The starting design is a 79-residue helical minibinder that lays its third and fourth helices against a YdhG-like domain-containing protein from the Terrabacteria group.

Target sequence: MAEAAGVVNRDGRTHDSEFRDAISTSPAEVQELAIAVRALVYDVYPDTVEVVWPKQRSIGWGVGPKKFTEQFAYLMTFKKHATLGFYNGGELPDPAGLLPEAGGTQVSGTLSMRSLKVTRHEDLDRPELRELIDAAVRHQTTLVNE

Starting binder sequence: MSKRERRRRMLALALKLLNNYPNMTDEDVLSVIDEMGEIDPDALEQFKEPIEQAGIGAALKVAEFYAPMIRELEEDDEQ

Here is the predicted structure of the unmutated complex.
């Protein structure tokens, strides 16, 4: 079986063509937000492994390529925002409250994924967001080493 | 079947898993996964390895990922 839907990129600091293609149907303003999110992820964790799923038009970032065991974050783009998701967001320290509860009012005890909407570049200037990404990387690294 | 109908059916199956998992047998879970694969084979193909590696419990992770993604896609189409 060919690699399912994902294209693995271990050289993301110098190669972004799959990422660019995945976001290309979104408005230019949202594409620029997505590019800025990606830059922040690589700034926090330069060894990030990127996987792009062209059919879903989604991106995953991890300490390795495996979606639920090695990735710490994912991205999708929409008409007015980019969604930055965290596979284990409910387990991360989030003192600034950047991550709303999953589904707002849904059963949170069984759901660990959380996300935030990026609508403006200043959303990415918050030091608490950088801290959250760093926490996600450290958390995922711990899980992989267990 | 339309794109909207496929998404609605897929969301219903994902919510079935999320809301009922503690009371489902392995066969019940596999049946839901089979139905999801009939509706959207490409979606389950990208999660194939997690299910093979982590076993049936990974179905909850698939559902947890898929349900909010579908809701966000539907909301975006309405704008």

Helix 3 sits against target loops, near Lys55, Gln56, Lys67 and Phe68. Helix 4 crosses the target's strands, tucking its Phe65 among target Phe68, Tyr74, Tyr87 and Met113 and ending by target Phe78 and Lys79. All structures and effects on binding here are computed, not measured. Substitutions are always in the binder, and each variant is made from and compared with the best design so far, the reference.

## Variant 1: Leu73Arg

For binding to the target, Leu73Arg is predicted to be beneficial. The helix 4 leucine simply rests on target Phe78. Arginine keeps that contact and adds hydrogen bonds to the target backbone at Gln56 and Arg57, so its long stem and polar tip both seem useful. This becomes the reference.

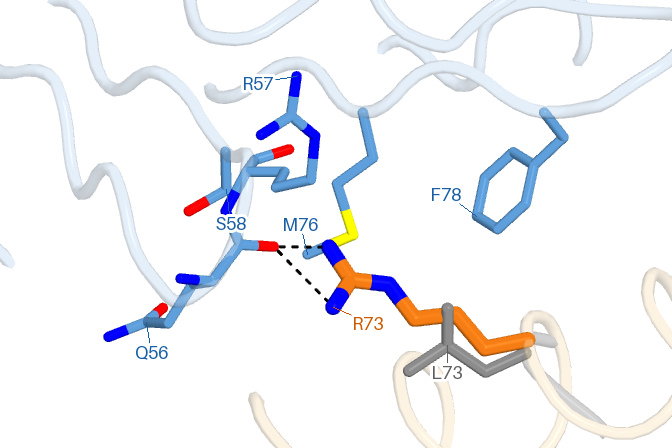
Leu73Arg, with the old side chain gray, the new one orange, and target residues including Gln56, Arg57 and Phe78 blue. Throughout, dashed lines are the polar contacts of just the one model drawn; the discussion ignores those that don't recur across predictions.

## Variant 2: Glu64Gln+Phe65Ser

The Glu64Gln+Phe65Ser variant is expected to show weaker binding than the reference. Serine keeps only target Phe68 from the largely hydrophobic pocket that phenylalanine fills. Gln64 trades hydrogen bonds to the target backbone at Ser112 and Met113 for bonding at Thr110. Either loss could be responsible.

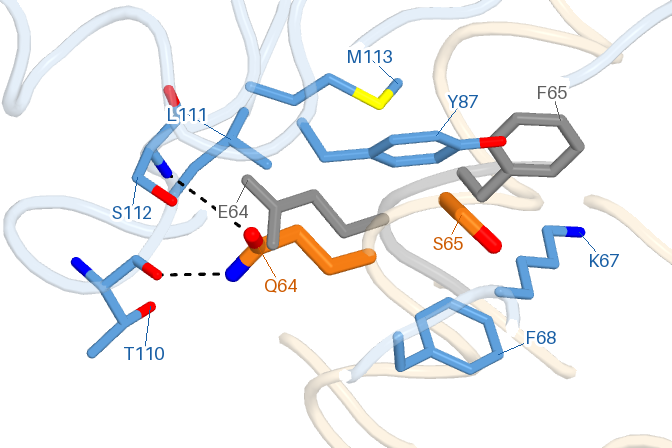
Glu64Gln+Phe65Ser beside target Phe68, Tyr87 and Thr110 through Met113.

## Variant 3: Val62Ile

With Val62Ile, the binder is expected to bind less tightly. Valine on helix 4 lies against target Phe68, whereas the larger isoleucine only grazes it. The extra carbon may fit poorly beside the ring.

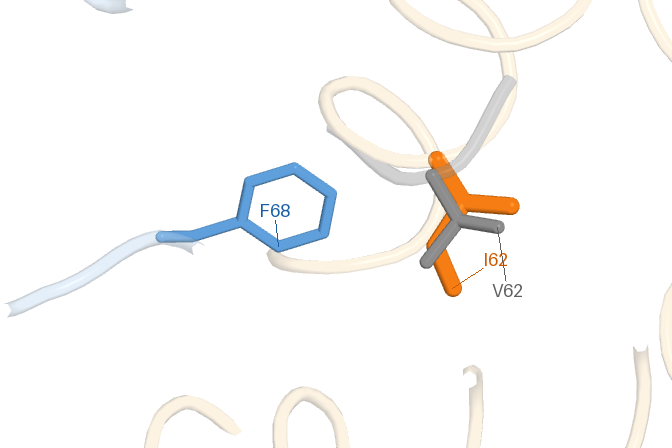
Val62Ile beside target Phe68.

## Variant 4: Pro50Val+Arg73Leu

The computed effect of Pro50Val+Arg73Leu on binding is unfavorable. Valine takes over proline's contact between helix 3 and target Phe68. Leucine touches target Met76 and Phe78 but gives up arginine's hydrogen bonds. Undoing that earlier gain is the likely cost, although Pro50Val may contribute.

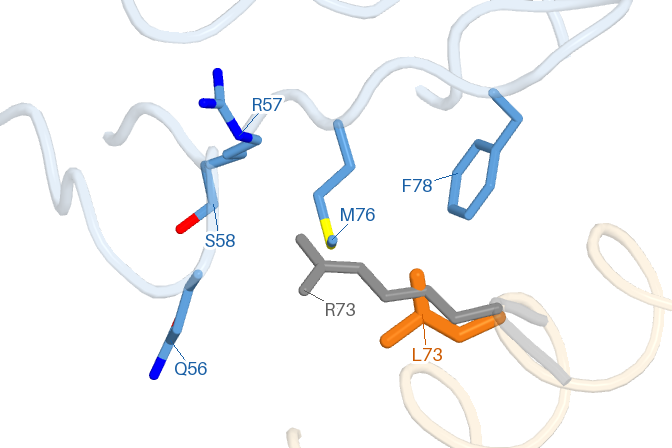
Arg73Leu with target Gln56, Arg57, Met76 and Phe78.

## Variant 5: Val62Gly

For predicted binding, Val62Gly is inconsequential. Glycine all but loses the contact with target Phe68, which suggests that valine's packing there contributes little. The reference keeps valine.

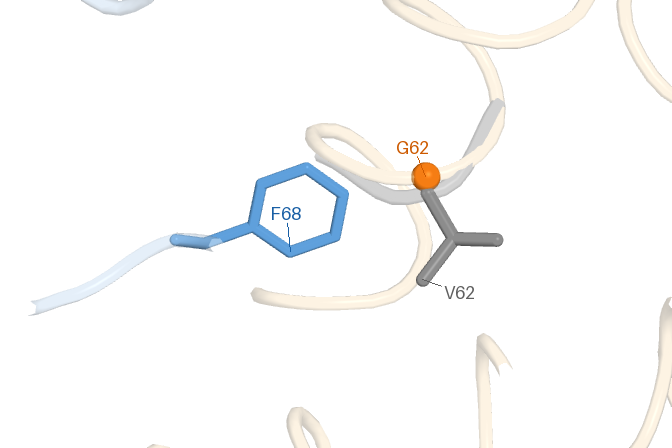
Val62Gly beside target Phe68.

## Variant 6: Tyr66Trp+Glu72Arg

The Tyr66Trp+Glu72Arg variant is predicted to show far weaker binding than the reference. On helix 4, Tyr66 hydrogen-bonds to target Gln56 and Lys67, and Glu72 to target His81 and Thr83. Removing the hydroxyl and reversing the charge could disrupt both sites, but the variant cannot be placed reliably, so its contacts are unknown.

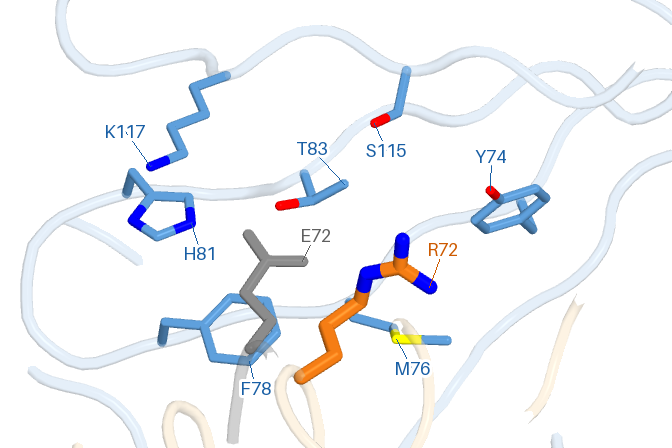
Glu72Arg, with the variant laid onto the reference pose, near target Phe78, His81, Thr83 and Lys117.

## Variant 7: Asp76Phe

With Asp76Phe, the binder is expected to bind much less tightly. Near the end of helix 4, aspartate lies against target Phe78 and Lys79 and hydrogen-bonds with the latter, including its backbone. Phenylalanine adds packing against target Thr25 and Arg57 but loses those bonds, and binder Glu72 lets go of target Thr83. Extra surface apparently cannot replace the polar anchoring.

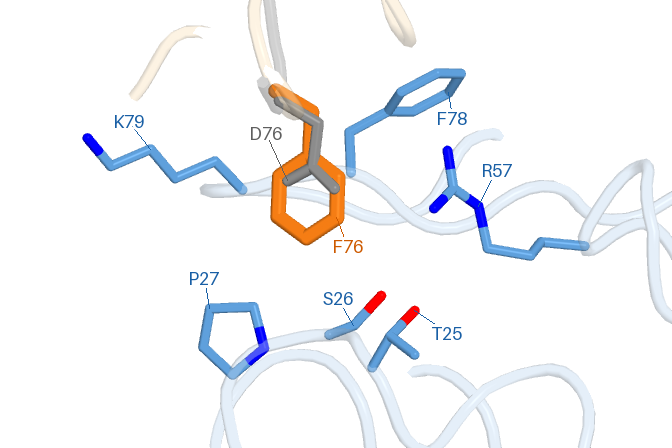
Asp76Phe, with the old binder laid onto the new pose, near target Thr25, Arg57, Phe78 and Lys79.

## Variant 8: Asp76Met

The modelled effect of Asp76Met on binding is strongly unfavorable. No trustworthy placement emerges, so there are no new contacts to read. Methionine is flexible but nonpolar, and presumably cannot reproduce aspartate's hold on the backbone of target Lys79.

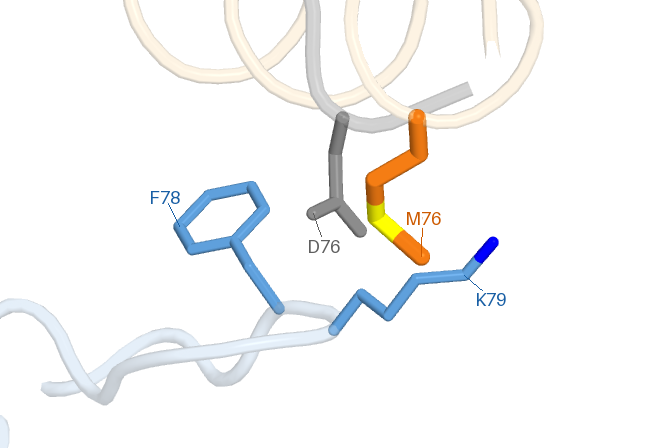
Asp76Met near target Phe78 and Lys79.

## Variant 9: Leu60Thr+Arg73Trp

For binding, Leu60Thr+Arg73Trp is predicted to be very harmful. Position 60 loses a glancing contact with target Thr110, while tryptophan lies on target Met76 and Phe78 without arginine's hydrogen bonds. The binder shifts, and its Asp42 loses a salt bridge to target Lys55. The bulky indole is a plausible cause, though the two effects cannot be separated.

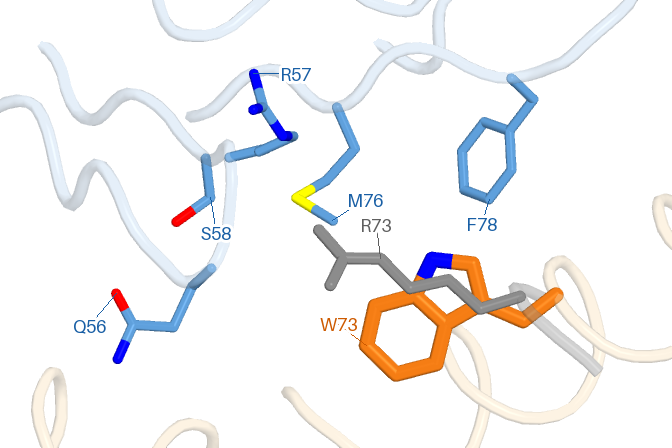
Arg73Trp with target Gln56, Arg57, Met76 and Phe78.

## Variant 10: Glu45His

The Glu45His variant is expected to bind on par with the reference. Both side chains reach from helix 3 to target Ala4, whose methyl group offers little reason to prefer either. Glutamate stays in the reference.

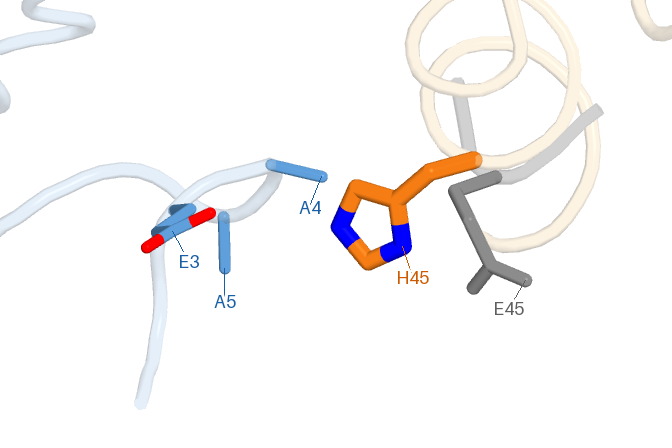
Glu45His beside target Glu3, Ala4 and Ala5.

## Variant 11: Gln46Asn+Val62Gly

With Gln46Asn+Val62Gly, the binder is expected to bind much more tightly. In the reference, Gln46 on helix 3 only brushes target Ala4 and Gln56; the shorter asparagine hydrogen-bonds to target Gln56 and Lys67. Next door, binder Glu45 moves from target Ala4 to Trp53. Gly62 again hardly reaches target Phe68 and is neutral alone, so the better-placed amide probably drives the gain. Both substitutions enter the reference.

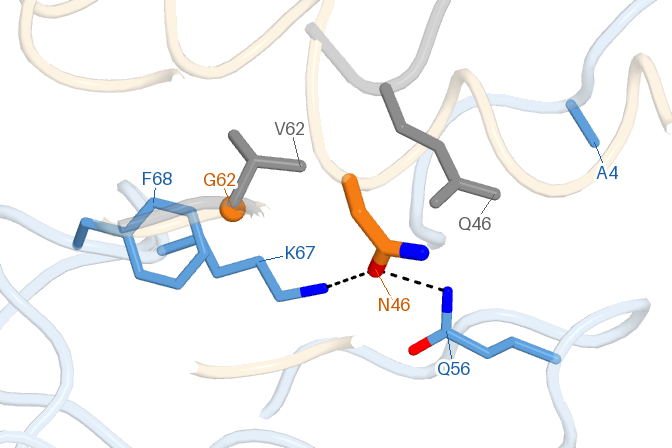
Gln46Asn+Val62Gly with target Ala4, Gln56, Lys67 and Phe68.

## Variant 12: Leu17Ile+Glu45His

The computed effect of Leu17Ile+Glu45His on binding is favorable. Histidine keeps glutamate's contact with target Trp53 and adds packing and a hydrogen bond to target Gln56. These new surroundings may explain why a previously neutral substitution could now help. Position 17, on helix 1, has no lasting target contact either way, but an indirect contribution remains possible. Both are carried forward.

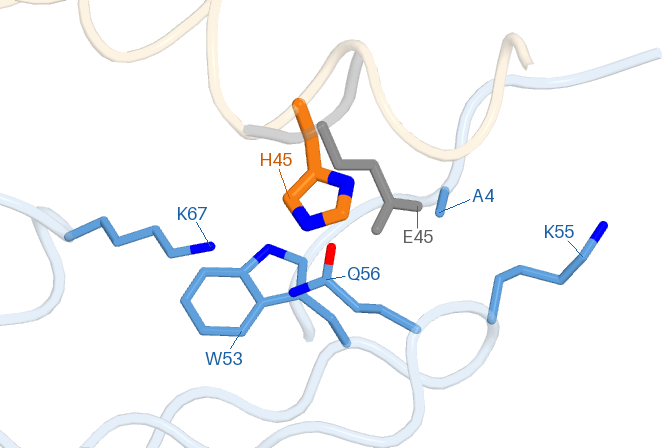
Glu45His with target Trp53, Lys55, Gln56 and Lys67.

## Variant 13: Lys3Glu+Phe65Trp

For binding, Lys3Glu+Phe65Trp is predicted to be harmful. Tryptophan retains most of the pocket and reaches target Gln56 and Ser58, but loses target Met76. Binder His45 and Met69 stop packing against target Gln56, suggesting crowding. Position 3 stays off the target, though nearby binder Arg7 now approaches the like-charged target Arg57. Neither substitution can be blamed alone.

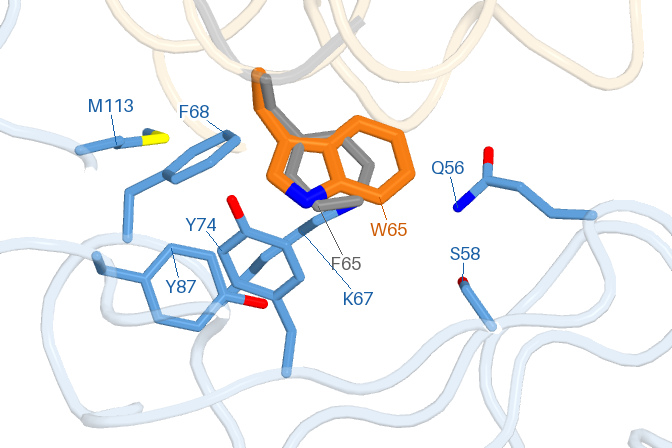
Phe65Trp among target Gln56, Phe68, Tyr74, Tyr87 and Met113.

## Variant 14: Phe47Met

The Phe47Met variant is expected to show far weaker binding than the reference. Neither residue steadily touches the target, so direct contacts do not explain this. Binder His45 loses its hold on target Gln56, hinting that the phenylalanine helps position helix 3.

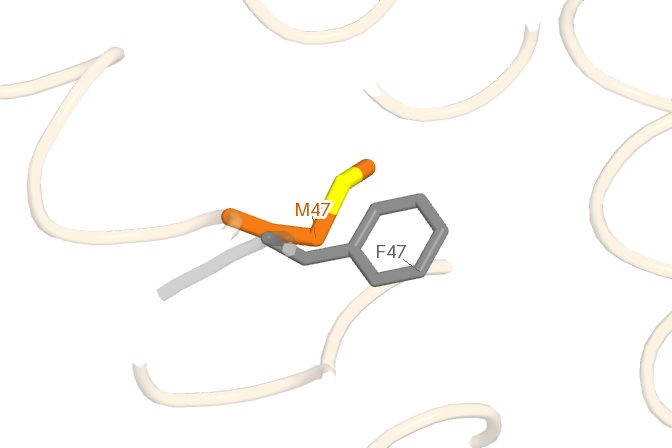
Phe47Met, with no target residue close enough to draw.

## Variant 15: Pro41Val+Ala54Phe

With Pro41Val+Ala54Phe, the binder is expected to bind less tightly. On helix 3, valine loses proline's faint contact with target Met1 and Glu3, while phenylalanine settles against target Thr69, which alanine scarcely reaches. Binder His45 exchanges its hydrogen-bond partner from target Gln56 to Trp53, and binder Gln53 leaves target Lys66. These rearrangements may outweigh the added packing.

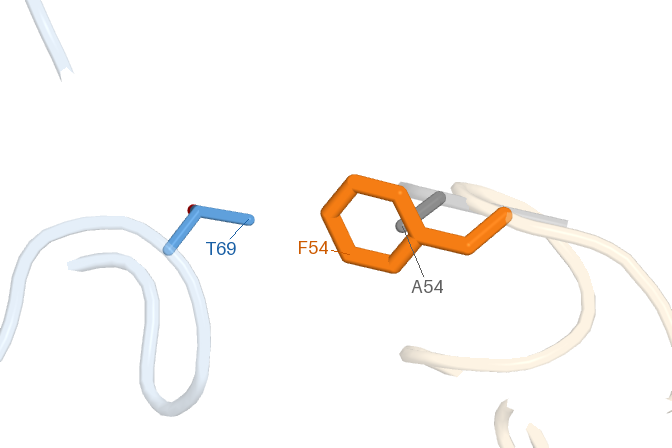
Ala54Phe beside target Thr69.

## Variant 16: Arg73Asn+Asp76Leu

The modelled effect of Arg73Asn+Asp76Leu on binding is strongly unfavorable. Asparagine only skims target Arg57 and Phe78 and seems too short to bond to the backbone of target Gln56. Leucine keeps target Phe78 but releases Lys79. Both positions thus lose their polar anchors.

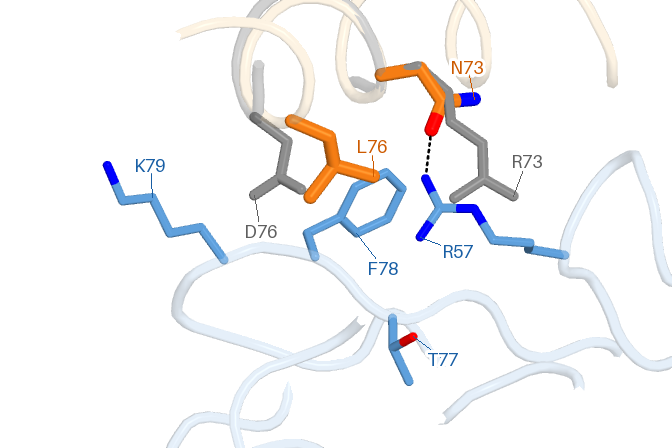
Arg73Asn+Asp76Leu, with the old binder laid onto the new pose, near target Arg57, Phe78 and Lys79.

## Variant 17: Lys61Tyr

For predicted binding, Lys61Tyr makes little difference. Tyrosine preserves the helix 4 lysine's packing against target Phe68 but drops its hydrogen bond to target Ser112. Perhaps that bond is worth little, or the ring compensates. The reference is unchanged.

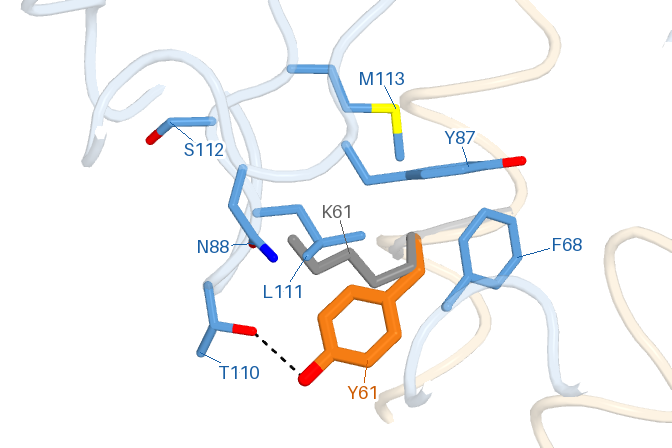
Lys61Tyr with target Phe68, Tyr87, Asn88 and Ser112.

## What the target favors

The best design is variant 12, carrying Leu17Ile+Glu45His+Gln46Asn+Val62Gly+Leu73Arg. It is predicted to bind far better than the start, through a confidently modelled interface.

Final binder sequence: MSKRERRRRMLALALKILNNYPNMTDEDVLSVIDEMGEIDPDALHNFKEPIEQAGIGAALKGAEFYAPMIREREEDDEQ

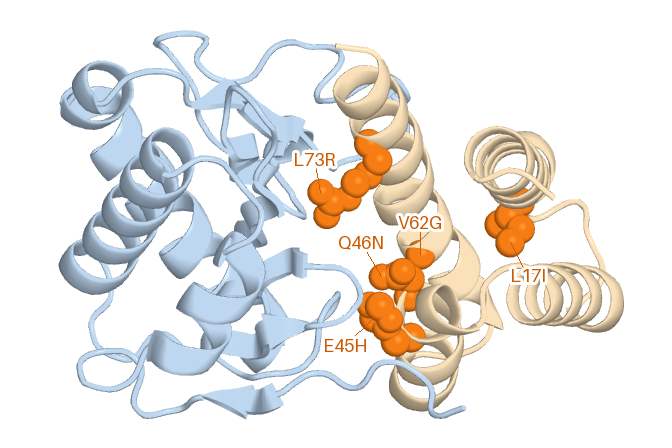
The final complex, with the target pale blue, the binder pale orange, and side chains that differ from the start as orange spheres.

The predictions favor a hydrophobic center flanked by well-placed hydrogen bonds. At the center, binder Phe65 fills the pocket formed by target Phe68, Tyr74, Met76, Tyr87 and Met113, while binder Glu64 holds the adjacent loop backbone. Helix 3 does best with a short amide at 46 for target Gln56 and Lys67, probably helped by histidine at 45 against target Trp53. Around target Phe78, the favored binder residues both pack and hydrogen-bond: Glu72 bonds to target His81 and Thr83, the long Arg73 to the target backbone at Gln56, and the short, acidic Asp76 to target Lys79.

Binder position 62 tolerates glycine but not isoleucine, and 61 accepts tyrosine. The predictions argue most clearly against hydrophobic replacements for binder Asp76 and against methionine in place of Phe47, even though that residue lies off the interface. Replacing Arg73, or making position 65 much smaller or larger, also looks unwise, although those substitutions come paired with others.